Interviewer: The target is a bacteriophage protein with this sequence: MSCDKKRLAFVYLFEYKYMQSDEKPLFWVGSSKKDLCALPAEVRQFFGHALDVAQRGSHHQAAKVLRSFGGAGVLEIVEDDAAGTYRAVYTVRYREAVFVLHCFQKKSKCGIATPSEEMDIVRSRLKVVEILAKELRSGKTYH

The starting nanobody, numbered sequentially along its chain, is: DVQLVESGGGLVQPGGSLRLSCAASESIPIGDYSAWYRQGPGEQRELVAVILSSGIAAYADSVKGRFTISRDNAKNMVYLLMSNLRPEDTAVYYCNRDGERPWGQGTQVTVSS

The predicted pose of the binder on its target:
């Protein structure tokens, strides 16, 4: 996934129009793209690959379901780097798109659960996703 | 810190209309999406409407057909046009950019017969 500002705009628009293939488009909710682009390069590449796998309808082997979010099909993928542990949270239950909900660094020392503040962001963004997915299902064509 | 300032609230009778405005304190882009939320007495804050930078808009079922969200990128403004207001629309209305904090003070809308 390219984080160059010009390339980000082109890639975003290109992915939006790529709906004519069997792959799901990728939607970045809130600041999630900016947050992912701020991560270390190796972490960005790892998360980008996991998102590509999700867009193709597959499940990255390292992705885990966050069951506290019910039947929304919310997944988390984790990558370690010298500076810390990083997480990306995204959905795969919507046929309309893969929605990237949140990307952040977790300062977990002993596998402590993701802080409640980060999960509140995910919950808020899921509400946005719910109404956006309804709009996409109604046949609005902004792809 | 960019602050979002809500305005345009007031007291209105059922069936009335109001237009809420959301302004950023500086010329900072609205971001990927902007949204209006509301919180009624004793209730949790709920999403009302969202608009993407592309212009795609979506609404909660409770307001669909009555409310219209719009944005003016040149003025860095987001609006919520509320029509056919009902008592259950009474709430403090908040705008938010990309789900980020902090929340503003909101603007009170009261729909009373």
């Amino acid at each position: 996934m390219s984080c160059d500002k010009k390339r980000l705009a082109f890639v975003y628009l290109f992915e939006y129009k790529y709906m004519q293939s069997d792959e799901k488009p990728l939607f970045w909710v809130g600041s999630s793209k900016k947050d992912l682009c701020a991560l270390p390069a190796e972490v960005r590449q790892f998360f980008g690959h996991a998102l590509d796998v999700a867009q193709r309808g597959s499940h990255h082997q390292a992705a885990k379901v966050l069951r506290s979010f019910g039947g929304a099909g919310v997944l988390e993928i984790v990558e370690d780097d010298a500076a810390g542990t990083y997480r990306a949270v995204y959905t795969v239950r919507y046929r309309e798109a893969v929605f990237v909900l949140h990307c952040f660094q977790k300062k977990s020392k002993c596998g402590i659960a993701t802080p409640s503040e980060e999960m509140d962001i995910v919950r808020s963004r899921l509400k946005v996703v719910e109404i956006l997915a309804k709009e996409l299902r109604s046949g609005k064509t902004y792809h | 810190d960019v602050q979002l300032v809500e305005s345009g609230g007031g007291l209105v009778q059922p069936g009335g209309s109001l237009r809420l405005s959301c302004a950023a304190s500086e010329s900072i882009p609205i971001g990927d999406y902007s949204a209006w939320y509301r919180q009624g007495p004793g209730e949790q804050r709920e999403l009302v409407a969202v608009i993407l930078s592309s212009g795609i808009a979506a609404y909660a079922d409770s307001v669909k057909g009555r409310f219209t969200i719009s944005r003016d990128n040149a003025k860095n403004m987001v609006y919520l046009l509320m029509s056919n207001l009902r008592p259950e629309d009474t709430a403090v209305y908040y705008c938010n950019r990309d789900g980020e904090r902090p929340w503003g003070q909101g603007t009170q809308v009261t729909v009373s017969s």

Designer: All structures and binding outcomes here are computational estimates, and none has been measured.

Interviewer: What does p.Tyr33Lys do in the binder's CDR1?

Designer: The tyrosine rests against target Val29, Gly30 and Val128. Lysine is predicted to destabilize the complex severely, leaving no reliable binding pose. A flexible, charged side chain is probably a poor replacement for a broad ring on this nonpolar patch.

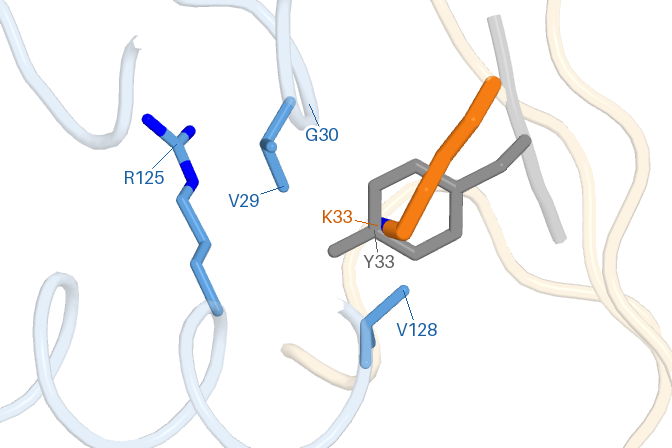
Close-up of p.Tyr33Lys, with the old side chain gray, the new one orange, and target Val29, Gly30, Arg125 and Val128 blue. Only one of the repeated predictions is pictured each time, with dashes for its possible hydrogen bonds; only those that persist from model to model count as bonds in the text.

Interviewer: And p.Leu52Tyr, in CDR2?

Designer: The leucine touches target Leu132. Tyrosine comes out ahead in the prediction, so this variant becomes the incumbent, the design that further substitutions build on. In a shifted pose, it keeps Leu132, reaches target Phe27 and Trp28, and hydrogen bonds to the Trp28 backbone. The larger side chain may help by spanning the target's strand and helix.

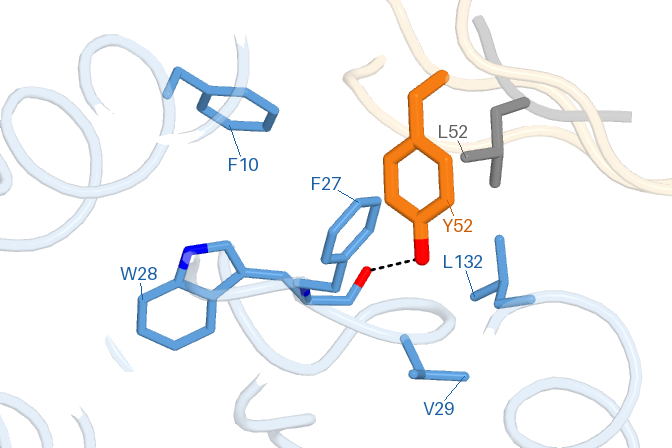
The p.Leu52Tyr site with target Phe27, Trp28 and Leu132.

Interviewer: How does p.Glu100Ala fare in CDR3?

Designer: This glutamate has no consistent target contact in the incumbent. Alanine falls far behind in the prediction, and the binder cannot be placed with confidence. The incumbent's contacts do not explain the loss.

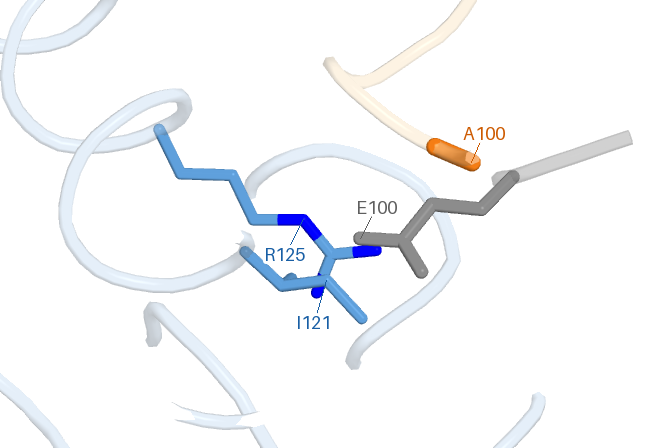
The p.Glu100Ala site with target Ile121 and Arg125.

Interviewer: What about its neighbor, with p.Arg101Ile?

Designer: The arginine also lacks a steady partner on the target. Replacing it is predicted to destabilize the complex greatly. Isoleucine finds no partner either, but the binder moves: its Glu100 meets target Ser31, while its Tyr52 stops packing against target Trp28. The harm may therefore be indirect, through the positioning of CDR3.

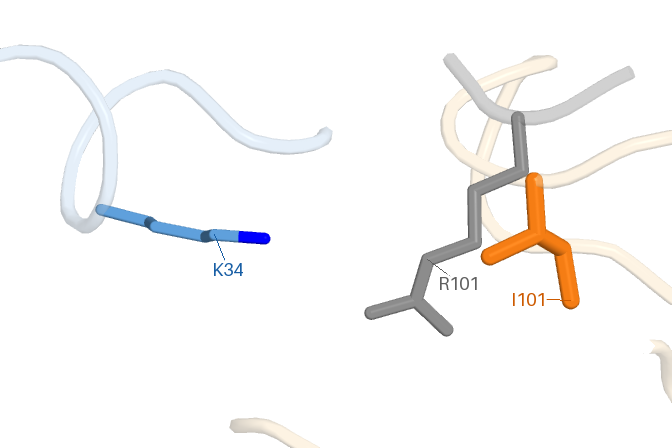
The p.Arg101Ile site with target Lys34.

Interviewer: Suppose p.Asp32Arg, p.Tyr33Trp, p.Tyr52Pro and p.Ala57Asn come together.

Designer: Binder Asp32 grazes target Phe10 and Lys33, and Ala57 grazes target Glu135. Tyr33 covers the target's Val29 patch, while Tyr52 spans strand and helix. The variant ends up far behind in the prediction, with no dependable pose. Proline could distort CDR2 and tryptophan could crowd the patch, but neither effect is isolated.

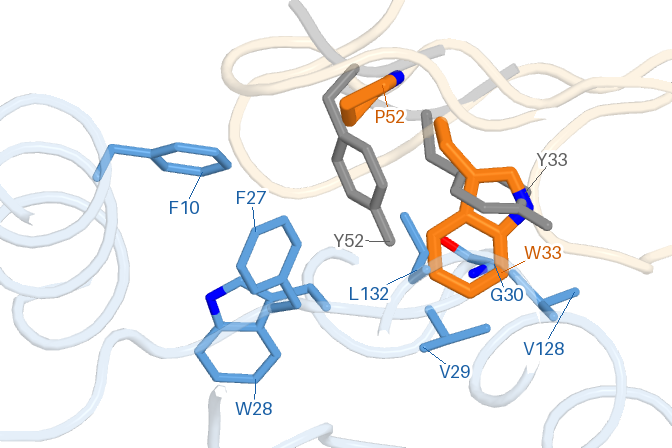
The p.Tyr33Trp and p.Tyr52Pro substitutions laid onto the incumbent's pose, with target Phe27, Trp28, Val29 and Val128.

Interviewer: What happens with p.Tyr33His, p.Tyr52Val, p.Ala57Ser and p.Ala58His?

Designer: These replace the same two tyrosines and Ala57, plus Ala58, which sits against target Ile131 and Leu132. The set is predicted to destabilize the complex heavily, and no trustworthy pose emerges. Shrinking both tyrosines may cost packing, and histidine may be too bulky where alanine meets the helix.

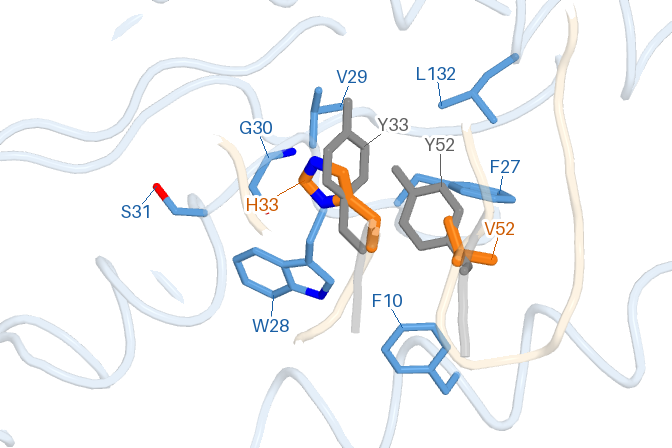
The p.Tyr33His and p.Tyr52Val substitutions laid onto the incumbent's pose, with target Phe27, Trp28, Val29 and Leu132.

Interviewer: And the combination of p.Tyr33Phe, p.Tyr52Ile, p.Ser54Asp and p.Gly99Tyr?

Designer: Besides the tyrosines on the target's strand and helix, this changes Ser54, which has no regular contact, and Gly99, which brushes target Gly30, Ser31 and Arg125. In the prediction it comes out far behind, its placement uncertain. Both tyrosine hydroxyls disappear and a flexible glycine gains a ring, so several causes are plausible.

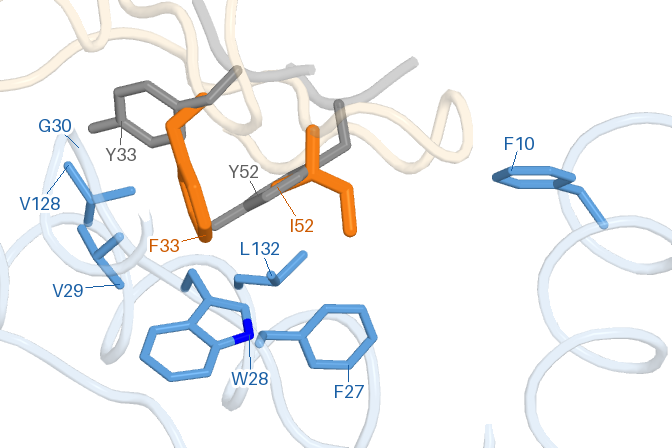
The p.Tyr33Phe and p.Tyr52Ile sites with target Phe27, Trp28, Val29 and Val128.

Interviewer: What does p.Asp98Thr do alone?

Designer: In the incumbent, this CDR3 aspartate lightly touches target Gly30, Ser31 and Lys34. Threonine is predicted to destabilize the complex sharply. It settles against Gly30 and Ser31, and binder Tyr33 gains a hydrogen bond to the Gly30 backbone. However, the pose shifts, removing the packing of binder Val50 on target Leu132 and binder Tyr52 on target Trp28. Those losses may outweigh the gains.

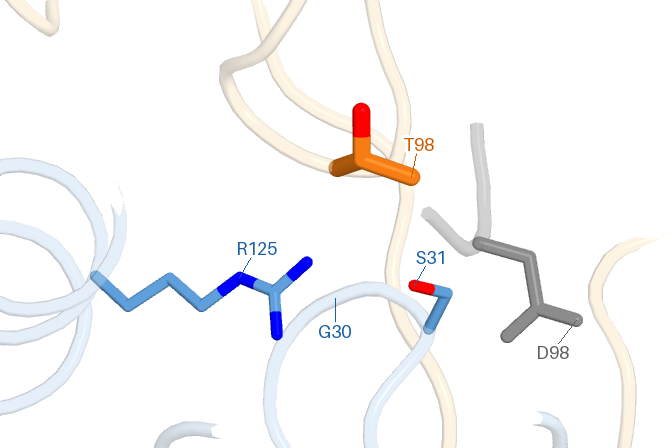
The p.Asp98Thr site with target Gly30, Ser31 and Arg125, the old binder laid onto the new pose.

Interviewer: How about p.Ser54Asn in CDR2?

Designer: The serine makes no lasting contact with the target. Asparagine comes out behind in the prediction. It makes none either, so the contacts offer no explanation.

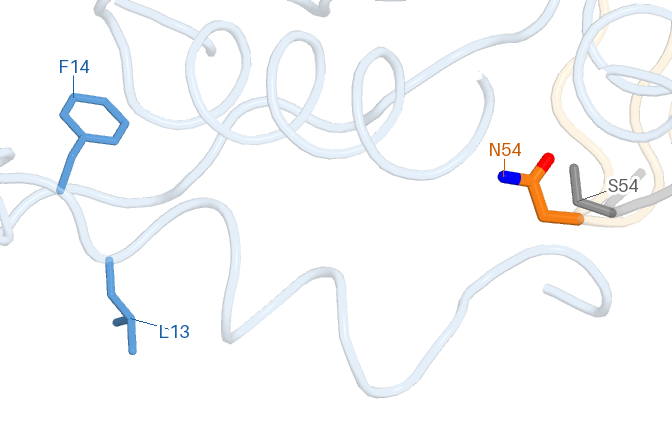
The p.Ser54Asn site with target Leu13 and Phe14.

Interviewer: Take p.Asp32Phe, p.Ser54Tyr, p.Tyr59Phe and p.Asp98Glu together.

Designer: Ser54 has no steady partner, and the others touch lightly: Asp32 at target Phe10 and Lys33, Tyr59 at target Ile131, and Asp98 around target Gly30. This variant is predicted to destabilize the complex greatly. Without a credible pose, the loss cannot be traced to any one substitution.

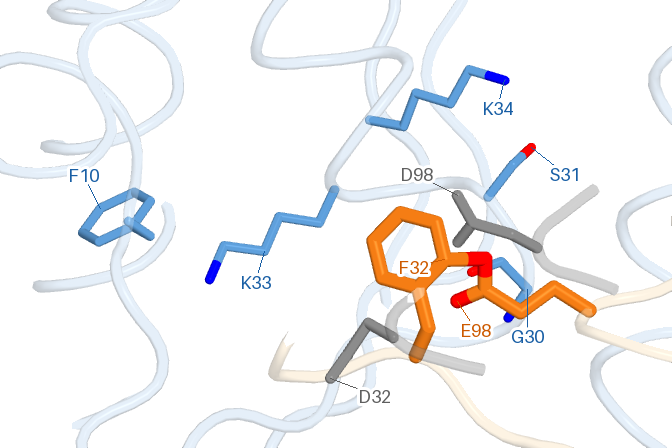
The p.Asp98Glu and p.Asp32Phe sites with target Phe10, Gly30, Lys33 and Lys34.

Interviewer: What follows from p.Gly99Arg?

Designer: The glycine skims target Gly30, Ser31 and Arg125. Arginine lands behind in the prediction. It lies near target Lys127, where the positive charges probably repel. As the pose shifts, binder Ile30 gains a backbone hydrogen bond to target Lys33, and binder Tyr33 and Asp98 gain contacts with target Gly30. But the packing lost with p.Asp98Thr is lost here too.

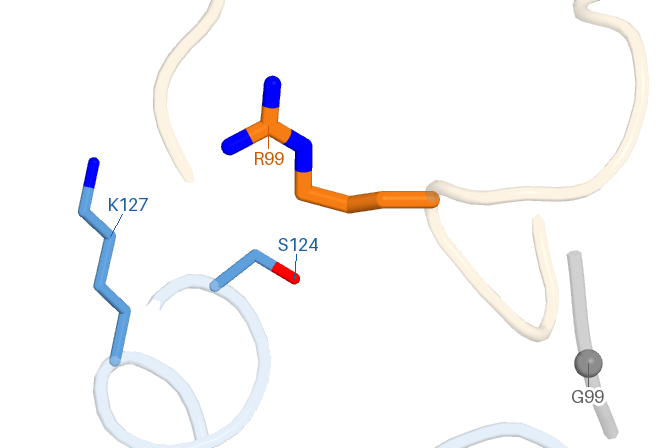
The p.Gly99Arg site with target Ser124 and Lys127, the old binder laid onto the new pose.

Interviewer: And p.Ile56Arg in CDR2?

Designer: The isoleucine leans on target Phe27. Arginine is predicted to stabilize the complex and joins Tyr52 in the new incumbent. It lies against target Thr141 and Tyr142 and hydrogen bonds to the Thr141 backbone. The binder repositions, its Asp32 bonding to the target's Gly30 backbone and its Tyr33 reaching target Arg125. These gains seem to offset binder Val50 leaving target Leu132, and Tyr52 losing target Phe27 and its hydrogen bond to Trp28.

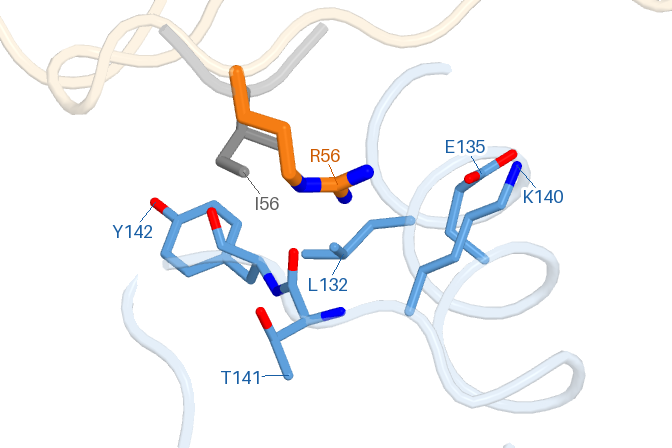
The p.Ile56Arg site with target Glu135, Thr141 and Tyr142, the old binder laid onto the new pose.

Interviewer: Where does p.Asp98Gly lead?

Designer: The aspartate now rests on target Gly30 and makes a backbone hydrogen bond to target Arg125. Glycine comes out far behind in the prediction, with no convincing pose. Removing the side chain probably sacrifices packing and loosens the loop that presents that bond.

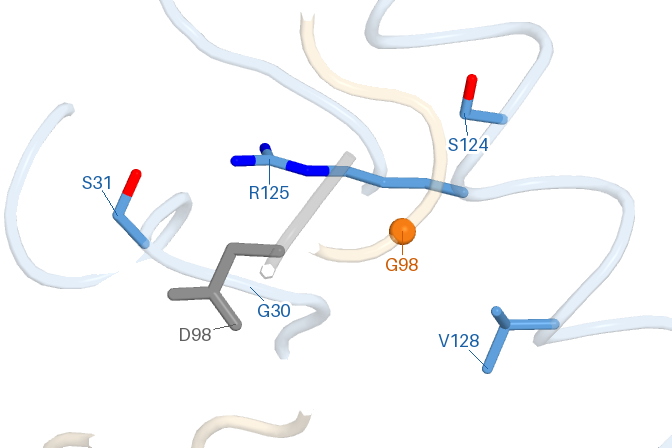
The p.Asp98Gly variant laid onto the incumbent's pose, with target Gly30, Ser31 and Arg125.

Interviewer: What of p.Pro29Gly, p.Ser34Thr, p.Tyr52Leu and p.Asp98Asn?

Designer: Binder Pro29 and Ser34 have no persistent contacts, Tyr52 now touches target Val128 and Tyr142, and Asp98 holds target Gly30 and Arg125. Together the substitutions are predicted to stabilize the complex, and all pass into the incumbent.

Leu52 meets target Phe27 and Leu132, Asn98 preserves the aspartate's contacts, and Gly29 and Thr34 remain unengaged. Binder Gly31 forms a backbone-to-backbone hydrogen bond with target Gly30 as Asp32 lets go. Tyr33 gains target Val29 and Val50 gains target Ile131, although binder Tyr37 loses its bond to target Ser124. Better nonpolar packing may be responsible, but no single substitution can take the credit.

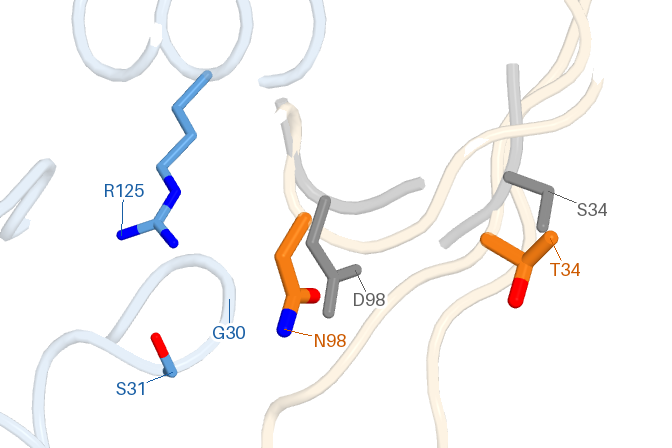
The p.Asp98Asn and p.Ser34Thr sites with target Gly30, Ser31 and Arg125.

Interviewer: How does p.Ser54Arg compare?

Designer: The serine still has no steady partner. The variant comes out about level in the prediction, so the incumbent stays. Arg54 finds no lasting contact, and although binder Arg56 picks up target Tyr142, that brings no evident benefit.

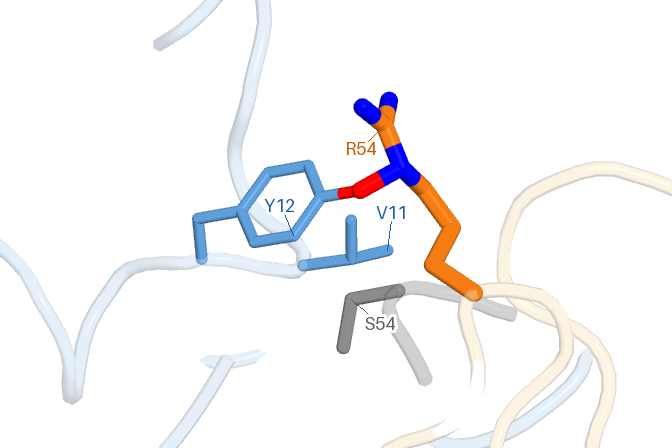
The p.Ser54Arg site with target Val11 and Tyr12.

Interviewer: And p.Gly31Trp in CDR1?

Designer: This glycine shares the backbone hydrogen bond with target Gly30. Tryptophan is predicted to destabilize the complex. Its ring reaches target Leu8 and Lys33, but the bond disappears, as does the packing of binder Arg101 on target Glu117. Glycine's small size may be what lets the backbones meet.

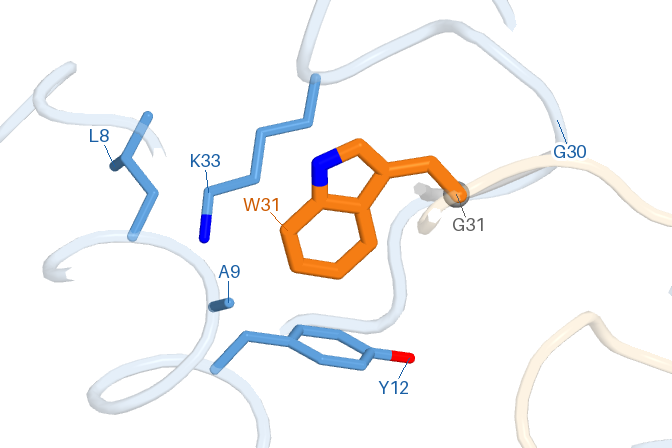
The p.Gly31Trp site with target Leu8, Gly30 and Lys33.

Interviewer: What does p.Tyr33Asn do?

Designer: The tyrosine now contacts target Val29, Gly30, Arg125 and Val128. Asparagine drops far behind in the prediction and yields no reliable pose. Like lysine, it probably cannot replace the ring's broad packing surface.

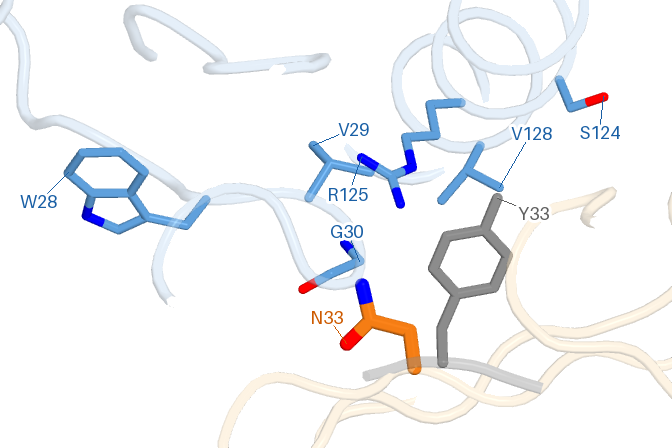
The p.Tyr33Asn site with target Val29, Gly30, Arg125 and Val128.

Interviewer: Which design is best overall?

Designer: It carries p.Pro29Gly, p.Ser34Thr, p.Ile56Arg and p.Asp98Asn, with position 52 back at leucine. It comes out far ahead of the start in the prediction, with a confidently modelled interface. Its sequence is: DVQLVESGGGLVQPGGSLRLSCAASESIGIGDYTAWYRQGPGEQRELVAVILSSGRAAYADSVKGRFTISRDNAKNMVYLLMSNLRPEDTAVYYCNRNGERPWGQGTQVTVSS

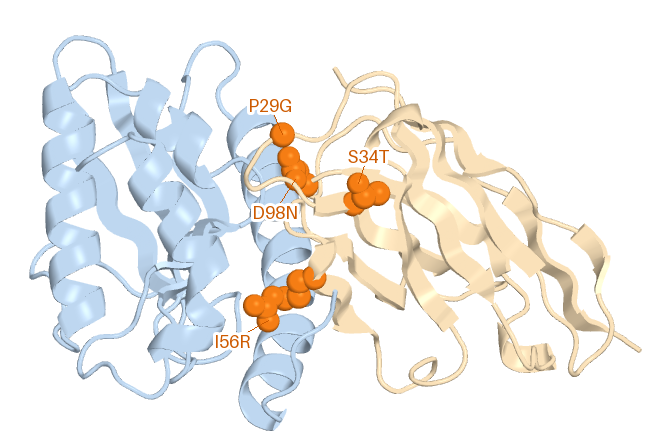
The whole final complex, with the target pale blue, the binder pale orange, and side chains that differ from the start as orange spheres.

Interviewer: So what does this target want from a binder?

Designer: The predictions favor nonpolar coverage of its strand and helix. Binder Tyr33 lies across target Val29, Gly30, Arg125 and Val128, while binder Leu47, Val50 and Ala58 gather around target Ile131. Position 52 suits leucine or tyrosine, depending on the surrounding sequence. Beside target Gly30, the models prefer glycine at binder position 31 and asparagine or aspartate at 98.

Complementary charges surround that core. Binder Asp61, Lys64, Glu100 and Arg101 form modelled salt bridges with target Lys134, Glu135, Arg125 and Glu117, respectively, although Glu100 also sits near the like charge of target Asp35. Arginine is favored over isoleucine at binder position 56, though it is not among the final model's steady contacts.

On the binder, the predictions argue against lysine or asparagine at 33, tryptophan at 31, threonine or glycine at 98, and arginine at 99 beside target Lys127, and they show no gain from changing Ser54. They also favor keeping Glu100 and Arg101, whose nonpolar replacements are costly even when neither residue shows a steady contact.